# Nanobody substitutions at the surface of a HicB antitoxin

The target was a type II toxin-antitoxin system HicB family antitoxin from an Armatimonadota bacterium.

Target sequence: MTFTVVLVREEDGGYSVSVPALPGCFTQGDDLPEALRNSIEAIECHLESLHGHGDPIPSDVESCSVDVRHTREAVIYKVAVGAAQPKEVAVA

Starting nanobody, numbered sequentially along the chain: QVQLQESGGGLVQAGGSLRLSCAASGSNSKLKYMGWYRQAPGKQRELVAVIFGRNTQYADSVKGRFTISRDNAKNTVYLQMDSLRPEDTAVYYCNASESPGSIDGYWGQGTQVTVSS

Here is the predicted structure of the unmutated complex.
Amino acid sequence: MTFTVVLVREEDGGYSVSVPALPGCFTQGDDLPEALRNSIEAIECHLESLHGHGDPIPSDVESCSVDVRHTREAVIYKVAVGAAQPKEVAVA
Amino acid sequence: QVQLQESGGGLVQAGGSLRLSCAASGSNSKLKYMGWYRQAPGKQRELVAVIFGRNTQYADSVKGRFTISRDNAKNTVYLQMDSLRPEDTAVYYCNASESPGSIDGYWGQGTQVTVSS
């Protein structure tokens, strides 16, 4: 399955990542490849938590709005995540 | 250790506005994730708005009415709530984390928002 991720360039040159279809799912990276890799992991953890609680898995968004008034760069990717969900419940 | 102090809650009539504030203390400049959750009686706590760096997300039920903003110099997050409705009545909790992610981190004690019809 695929999810849209929005990467916003921060003042320090890194990227913050949000996932429009998954409220509360954020990550970051120091460069674009790291941020994308981290977004896949963050999505997988979020989906594992939804599965562990018996919550439905949302579909990806068909469109999203990105506010770019306060950043130099915003990049949108679709990332593929695994079909199988990990069984562990995320707890700290 | 980080402590979160909410303020700005209260009683307001439908259609009114409130501004919630949450100040983080304890000298941890690594708090990148900050946000607001709410819990009405008998319901589960739900996400209202979150900010991570320059990224924001809102619950569908508040989109267009609520605005999250942040003052990094003061380690303070704000929630401007406009066009309030009785269904917005809840305890609003501030949440902050050093790591990206939605659940772990520090929680405030909560501030009551009551919207009368």

All structures and effects on binding described here were computed predictions, not measurements.

## Binder positions 33 and 54

The first candidate combined Tyr33→Arg in CDR1 with Ser102→Pro in CDR3, and the modelled interaction became weaker than in the starting design, which served as the baseline. Tyr33 had rested against the target's Phe26, while Ser102 had no lasting contact. The candidate had no reliable pose, so neither substitution could be singled out.

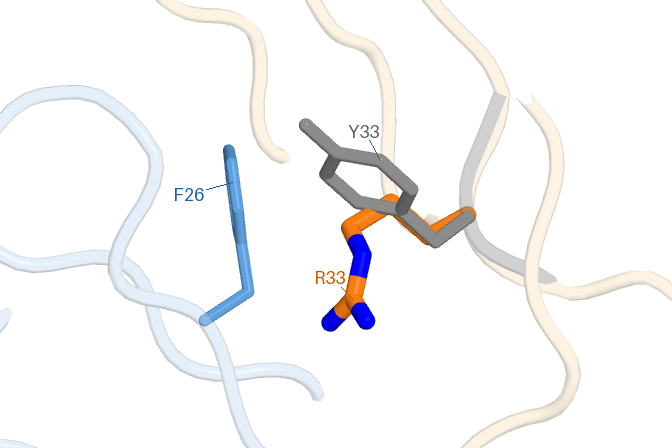
Tyr33→Arg is overlaid on the baseline pose beside target Phe26, with the old side chain gray, the new one orange and target residues blue. Each close-up shows one of several predicted models, with close polar atoms joined by dashes; a bond that most other predictions lack is treated as absent in the text.

Tyr33→Phe, Gly101→Leu and Ser102→Gly also weakened the modelled interaction. Phenylalanine kept the ring that had met target Phe26, and neither CDR3 residue had held a steady contact. The placement became uncertain, for reasons the old contacts did not reveal.

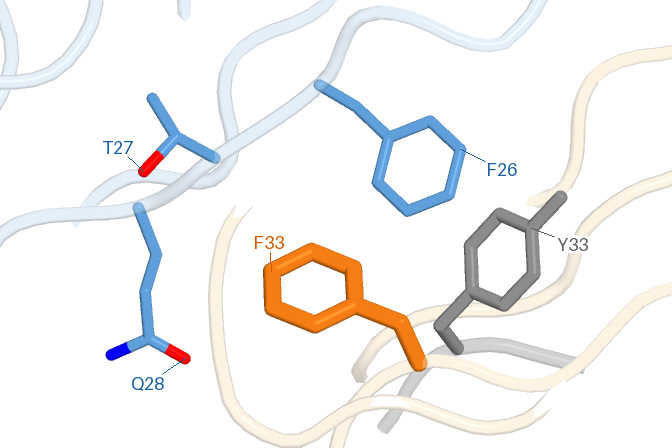
Tyr33→Phe is shown with target Phe26, Thr27 and Gln28.

Pairing Tyr33→Phe with Arg54→Lys in CDR2 again gave a weaker modelled interaction. Arg54 had lain against target Val8, Glu10, His70 and Thr71, forming a salt bridge with Glu11 and a hydrogen bond to the His70 backbone. Lysine retains the charge with fewer hydrogen-bond donors, but without a dependable pose its role remained unclear.

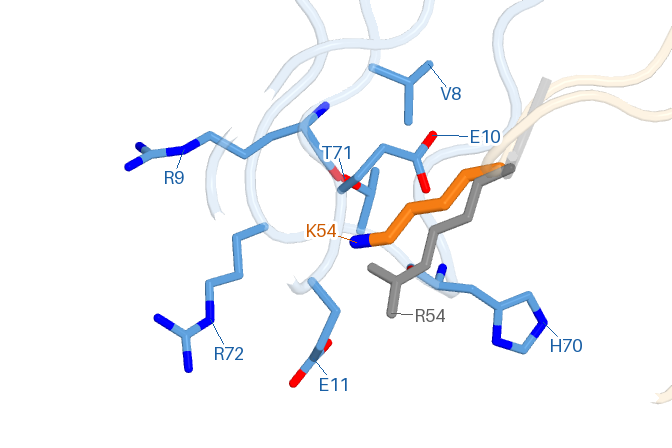
Arg54→Lys is overlaid on the baseline pose near target Val8, Glu10, Glu11 and His70.

With Tyr33→Trp and Gly53→Asn, the modelled interaction weakened and no convincing pose emerged. The first put a larger ring at the contact with target Phe26; the second added a side chain where glycine had only grazed target Glu10. Either could have disturbed the fit.

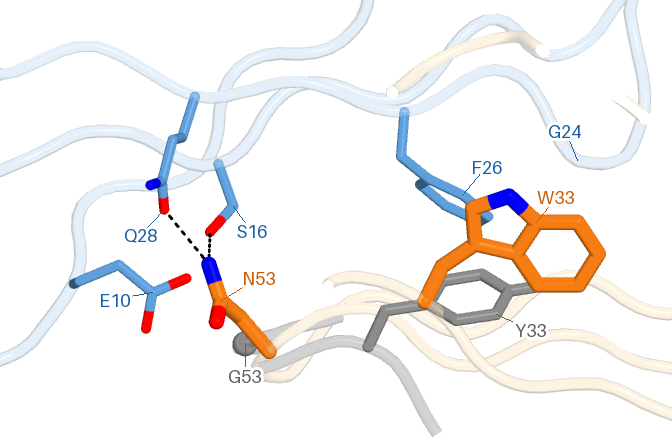
Tyr33→Trp and Gly53→Asn are shown with target Glu10, Ser16, Phe26 and Gln28.

## CDR2 and the target's strands

Lys30→Ser with Arg54→Thr left the modelled interaction about unchanged, and the baseline stayed. Binder position 30 made no steady contact in either form. Thr54 gave up the salt bridge to target Glu11 but kept a backbone hydrogen bond to Glu10, added another bond to that residue and still touched His70. A short polar side chain could apparently stand in for arginine here.

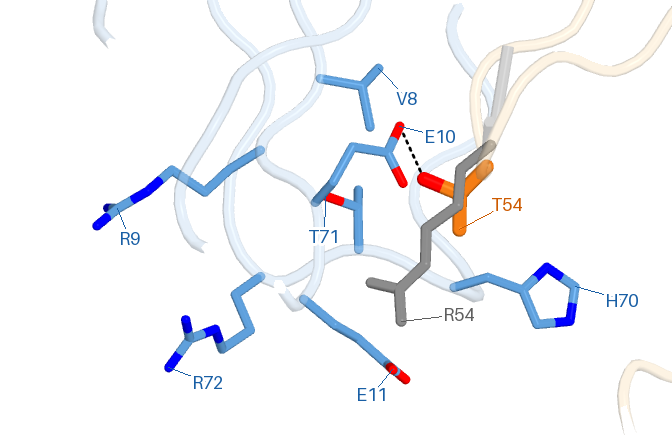
Arg54→Thr is shown near target Val8, Glu10, Glu11 and His70.

Tyr33→Phe, Phe52→Tyr and Gly101→Glu likewise made little difference to the modelled interaction and were not kept. Phe33 still met target Phe26, so the Tyr33 hydroxyl seemed dispensable. Tyr52 preserved the packing against target Ser16, Phe26 and Thr27 and hydrogen-bonded to Gln28, while Glu101 found no regular partner.

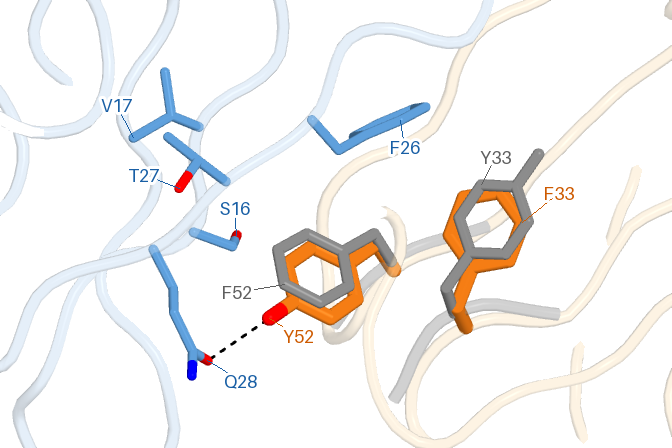
Phe52→Tyr and Tyr33→Phe are shown with target Ser16, Phe26, Thr27 and Gln28.

When Arg54→Thr was joined by Gln57→Asp, the modelled interaction grew weaker and the pose became unreliable. Gln57 had hydrogen-bonded to the backbone of target Val19 and Gly24 and leaned on Pro23 and Phe26. Because Thr54 had been tolerated earlier, aspartate was the likelier cause: it normally cannot donate a side-chain hydrogen bond to a backbone carbonyl.

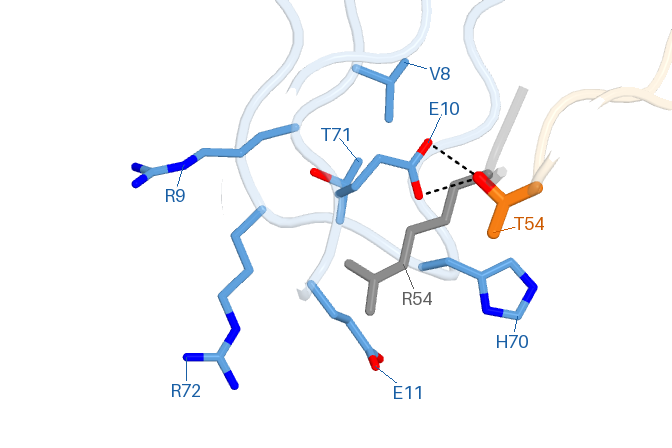
Arg54→Thr is shown beside target Glu10, Glu11, His70 and Thr71.

A weaker modelled interaction followed Phe52→Tyr with Ser102→Lys, and the nanobody could not be placed with confidence. Tyr52 had already fitted against the target's strands in another combination, which cast suspicion on Lys102. Yet Ser102 had no persistent contact to lose, so the contacts offered no explanation.

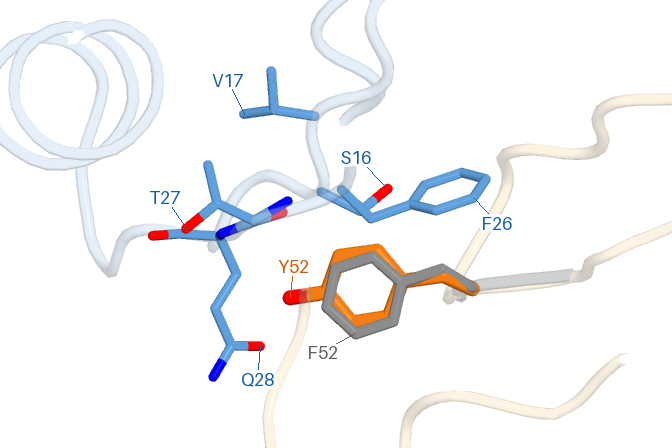
Phe52→Tyr is overlaid on the baseline pose with target Ser16, Phe26, Thr27 and Gln28.

Phe52→Asn together with Asn55→Leu weakened the modelled interaction, leaving no trustworthy pose. The candidate removed the ring covering target Ser16, Phe26, Thr27 and Gln28, along with the amide that had hydrogen-bonded to target Ser16 and Ser18. Loss of the aromatic packing was a plausible cause, though it was not isolated.

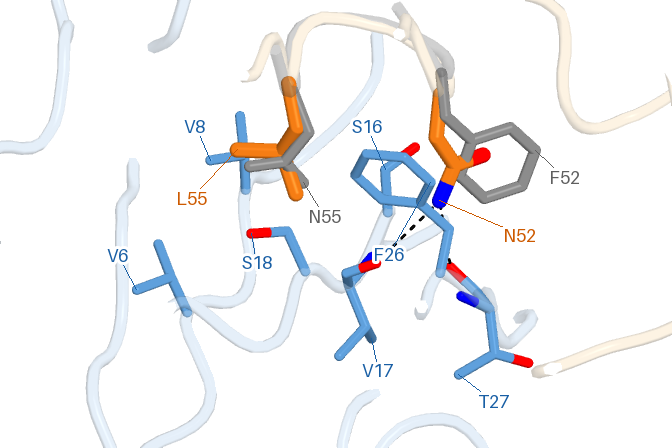
Asn55→Leu and Phe52→Asn are shown with target Val8, Ser16, Ser18 and Phe26.

The candidate carrying Tyr33→Glu, Asn55→Phe and Gln57→Glu also had a weaker modelled interaction and an uncertain pose. All three original residues had touched target Phe26. Placing carboxylates beside that nonpolar ring, or a bulky ring in place of Asn55, may have been unfavorable.

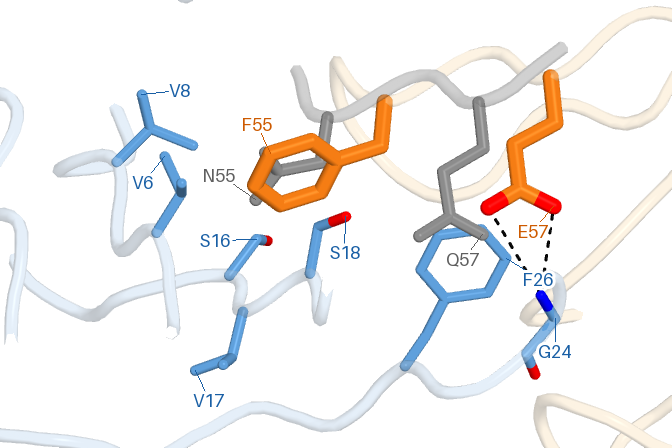
Asn55→Phe and Gln57→Glu are shown with target Ser16, Ser18, Gly24 and Phe26.

Tyr33→Arg, Gly53→Arg and Asn55→Leu made the modelled interaction stronger, and this candidate became the baseline. Arg33 still lay against target Phe26 and added a hydrogen bond to the Gly24 backbone. Where glycine had offered almost nothing, Arg53 formed a salt bridge with target Glu10 and a hydrogen bond to Ser16. Leu55 traded asparagine's hydrogen bonds for packing across target Val8, Ser16, Val17, Ser18 and Phe26.

CDR3 also engaged: Pro100 and Gly101 formed backbone hydrogen bonds with target Phe26, and Ile103 reached His46. Arg33 and Leu55 had each appeared in a weaker candidate, so their value probably depended on their neighbors, and no single substitution could take the credit.

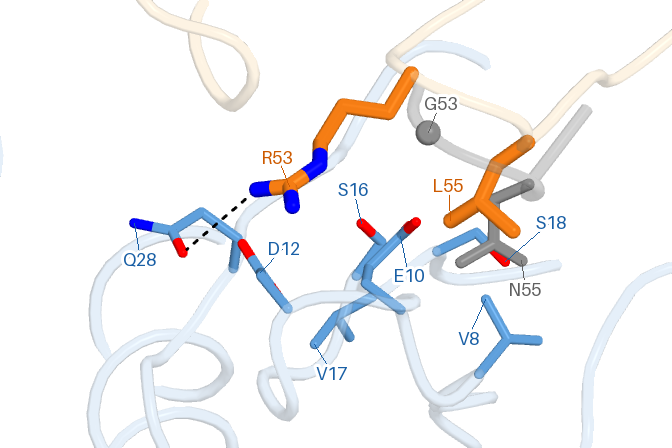
Asn55→Leu and Gly53→Arg are shown with target Val8, Glu10, Asp12, Ser16 and Ser18.

## CDR3 and the edges of the site

Arg54→Thr and Ile103→Leu produced a much stronger modelled interaction, and both were carried forward. Thr54 replaced arginine's salt bridge to target Glu10 with a hydrogen bond and close packing, giving up the bond to the His70 backbone. Leu103 retained isoleucine's contacts with target His46 and Ser49 and extended to Leu50, a suitably nonpolar partner. Binder Arg53 also gained contact with target Gln28. Thr54 had brought no gain before, so the benefit may have come from Leu103, from a better fit of threonine beside Arg53, or from both.

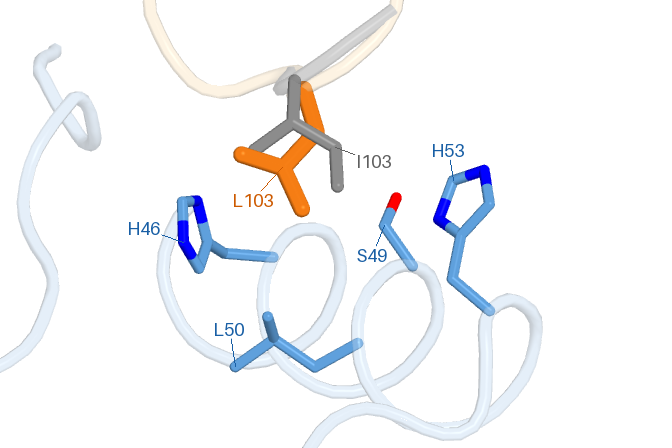
Ile103→Leu is shown with target His46, Ser49, Leu50 and His53.

Against this new baseline, Thr54→Gln with Gln57→Leu weakened the modelled interaction. Gln54 still touched target Glu10, but its hydrogen bond went to the Arg9 backbone instead. Leu57 met target Pro23 while losing both the bond to the Gly24 backbone and the contact with Phe26. Leucine's lack of a polar group plausibly contributed.

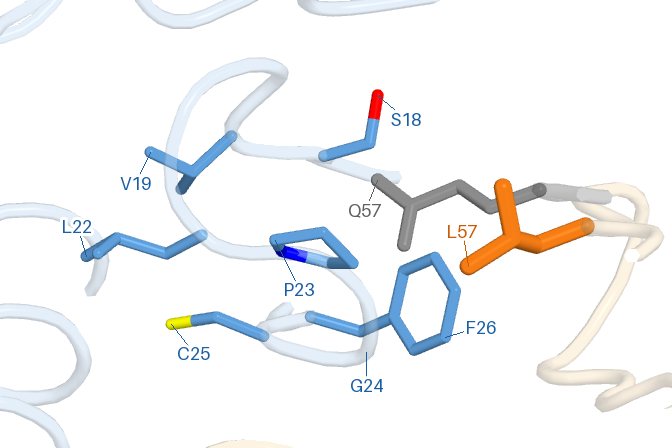
Gln57→Leu is shown near target Pro23, Gly24 and Phe26.

The modelled interaction also fell below the baseline with Gly101→Val, Leu103→Phe and Asp104→Arg. Val101 packed against target Thr27 and Ala42 but lost glycine's backbone hydrogen bonds to Phe26 and His46. Phe103 merely brushed target His46, abandoning Ser49 and Leu50, and Arg104 lost aspartate's faint contact with His53. The larger side chains may have kept the loop from settling against the target.

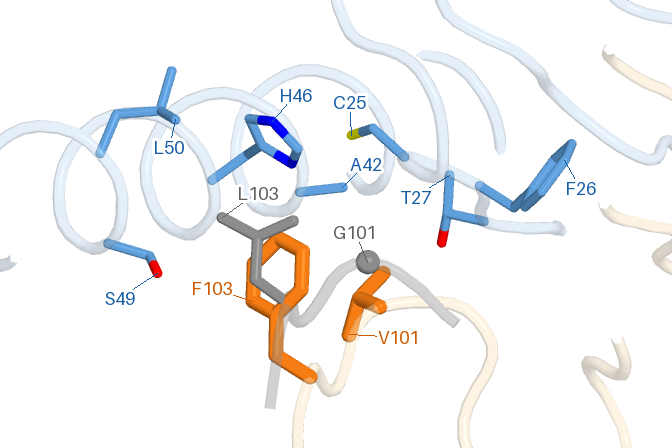
Gly101→Val and Leu103→Phe are shown with target Phe26, Thr27, Ala42, His46 and Leu50.

## The CDR2 loop and its flanks

Arg53→Ala and Leu55→Gly left the modelled interaction far weaker, with no credible pose. In the baseline, Arg53 had formed a salt bridge with target Asp12, hydrogen-bonded to Ser16 and touched Glu10 and Gln28, while Leu55 covered the adjoining strand surface. Shortening both removed charge pairing and nonpolar packing at once, which probably explained the large loss.

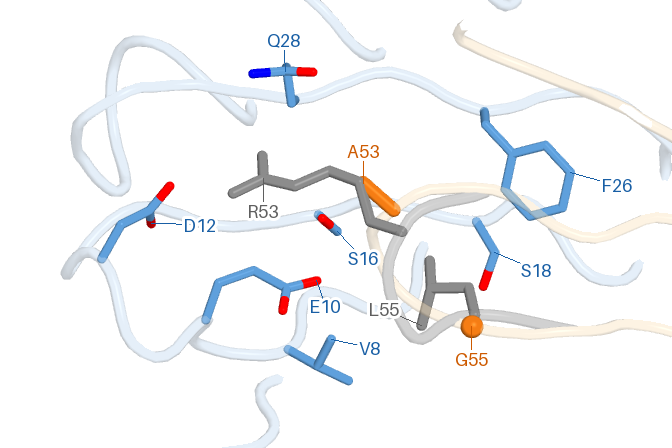
Arg53→Ala and Leu55→Gly are overlaid on the baseline pose with target Val8, Glu10, Asp12, Ser16 and Phe26.

Phe52→Val, Thr54→Arg and Leu55→Val sharply weakened the modelled interaction as well, and the pose became doubtful. The shorter valines probably could not cover target Phe26 and its neighbors as phenylalanine and leucine had. Arg54 had been compatible with earlier poses, although restoring it here removed threonine's hydrogen bond to target Glu10.

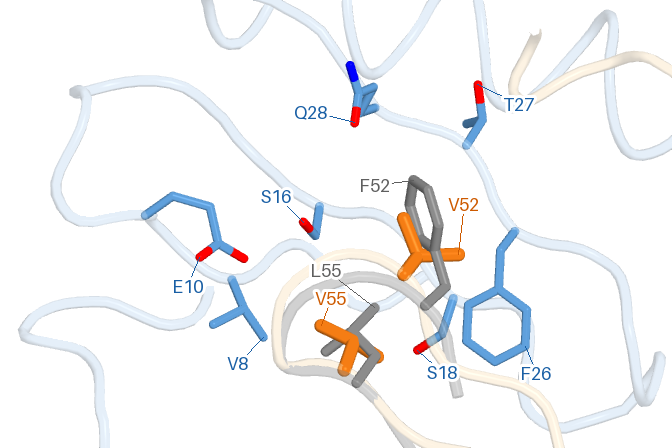
Leu55→Val and Phe52→Val are shown with target Val8, Ser16, Ser18, Phe26 and Gln28.

With Gln57→Ser and Ser102→Pro, the modelled interaction became stronger, and both substitutions were kept. Ser57 preserved glutamine's hydrogen bond to the target's Gly24 backbone and its contact with Phe26. Pro102, like the serine before it, had no steady contact, though it may have stiffened CDR3. Binder Phe52, Thr54 and Pro100 gained contacts with target Ser16, His70 and Thr27, respectively, while Arg33 lost its packing and Arg53 its bond to Ser16. These exchanges did not clearly explain the gain.

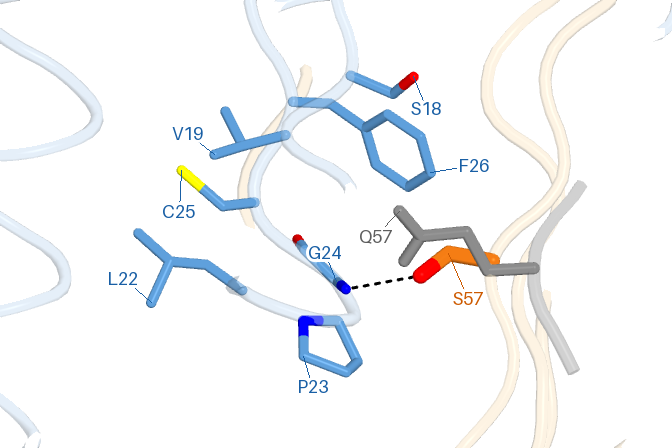
Gln57→Ser is shown near target Pro23, Gly24 and Phe26.

## What the target wants from a binder

That candidate was the best overall, with a confidently predicted interface and a far stronger modelled interaction than the starting design. It carried Tyr33→Arg, Gly53→Arg, Arg54→Thr, Asn55→Leu, Gln57→Ser, Ser102→Pro and Ile103→Leu.

Final sequence: QVQLQESGGGLVQAGGSLRLSCAASGSNSKLKRMGWYRQAPGKQRELVAVIFRTLTSYADSVKGRFTISRDNAKNTVYLQMDSLRPEDTAVYYCNASESPGPLDGYWGQGTQVTVSS

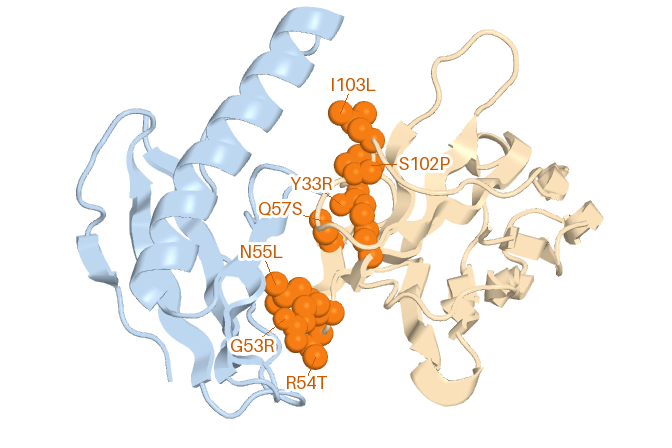
The final complex is shown with the target pale blue, the binder pale orange and the substituted side chains as orange spheres.

The predictions favored nonpolar cover for target Phe26 and the neighboring strands, supplied by an aromatic ring at binder position 52, leucine at 55, and Val50 and Pro100. Around this core they favored polar partners: arginine at 53 for the target's acidic Glu10 and Asp12, threonine at 54 for Glu10, and hydrogen-bond donors such as Arg33 and Ser57 for the Gly24 backbone. Binder Lys32 and Leu47 retained their contacts with target Gln28 and Pro23. In CDR3, the preferred combination was Gly101, Pro102 and Leu103, although the leucine's packing near target Leu50 was not among the final design's steady contacts.

The predictions disfavored candidates that shrank binder positions 52, 53 or 55 from these residues, put an acid or leucine at 57, or enlarged 101 and 103 together. Because every candidate combined substitutions, these preferences applied most securely to the combinations examined.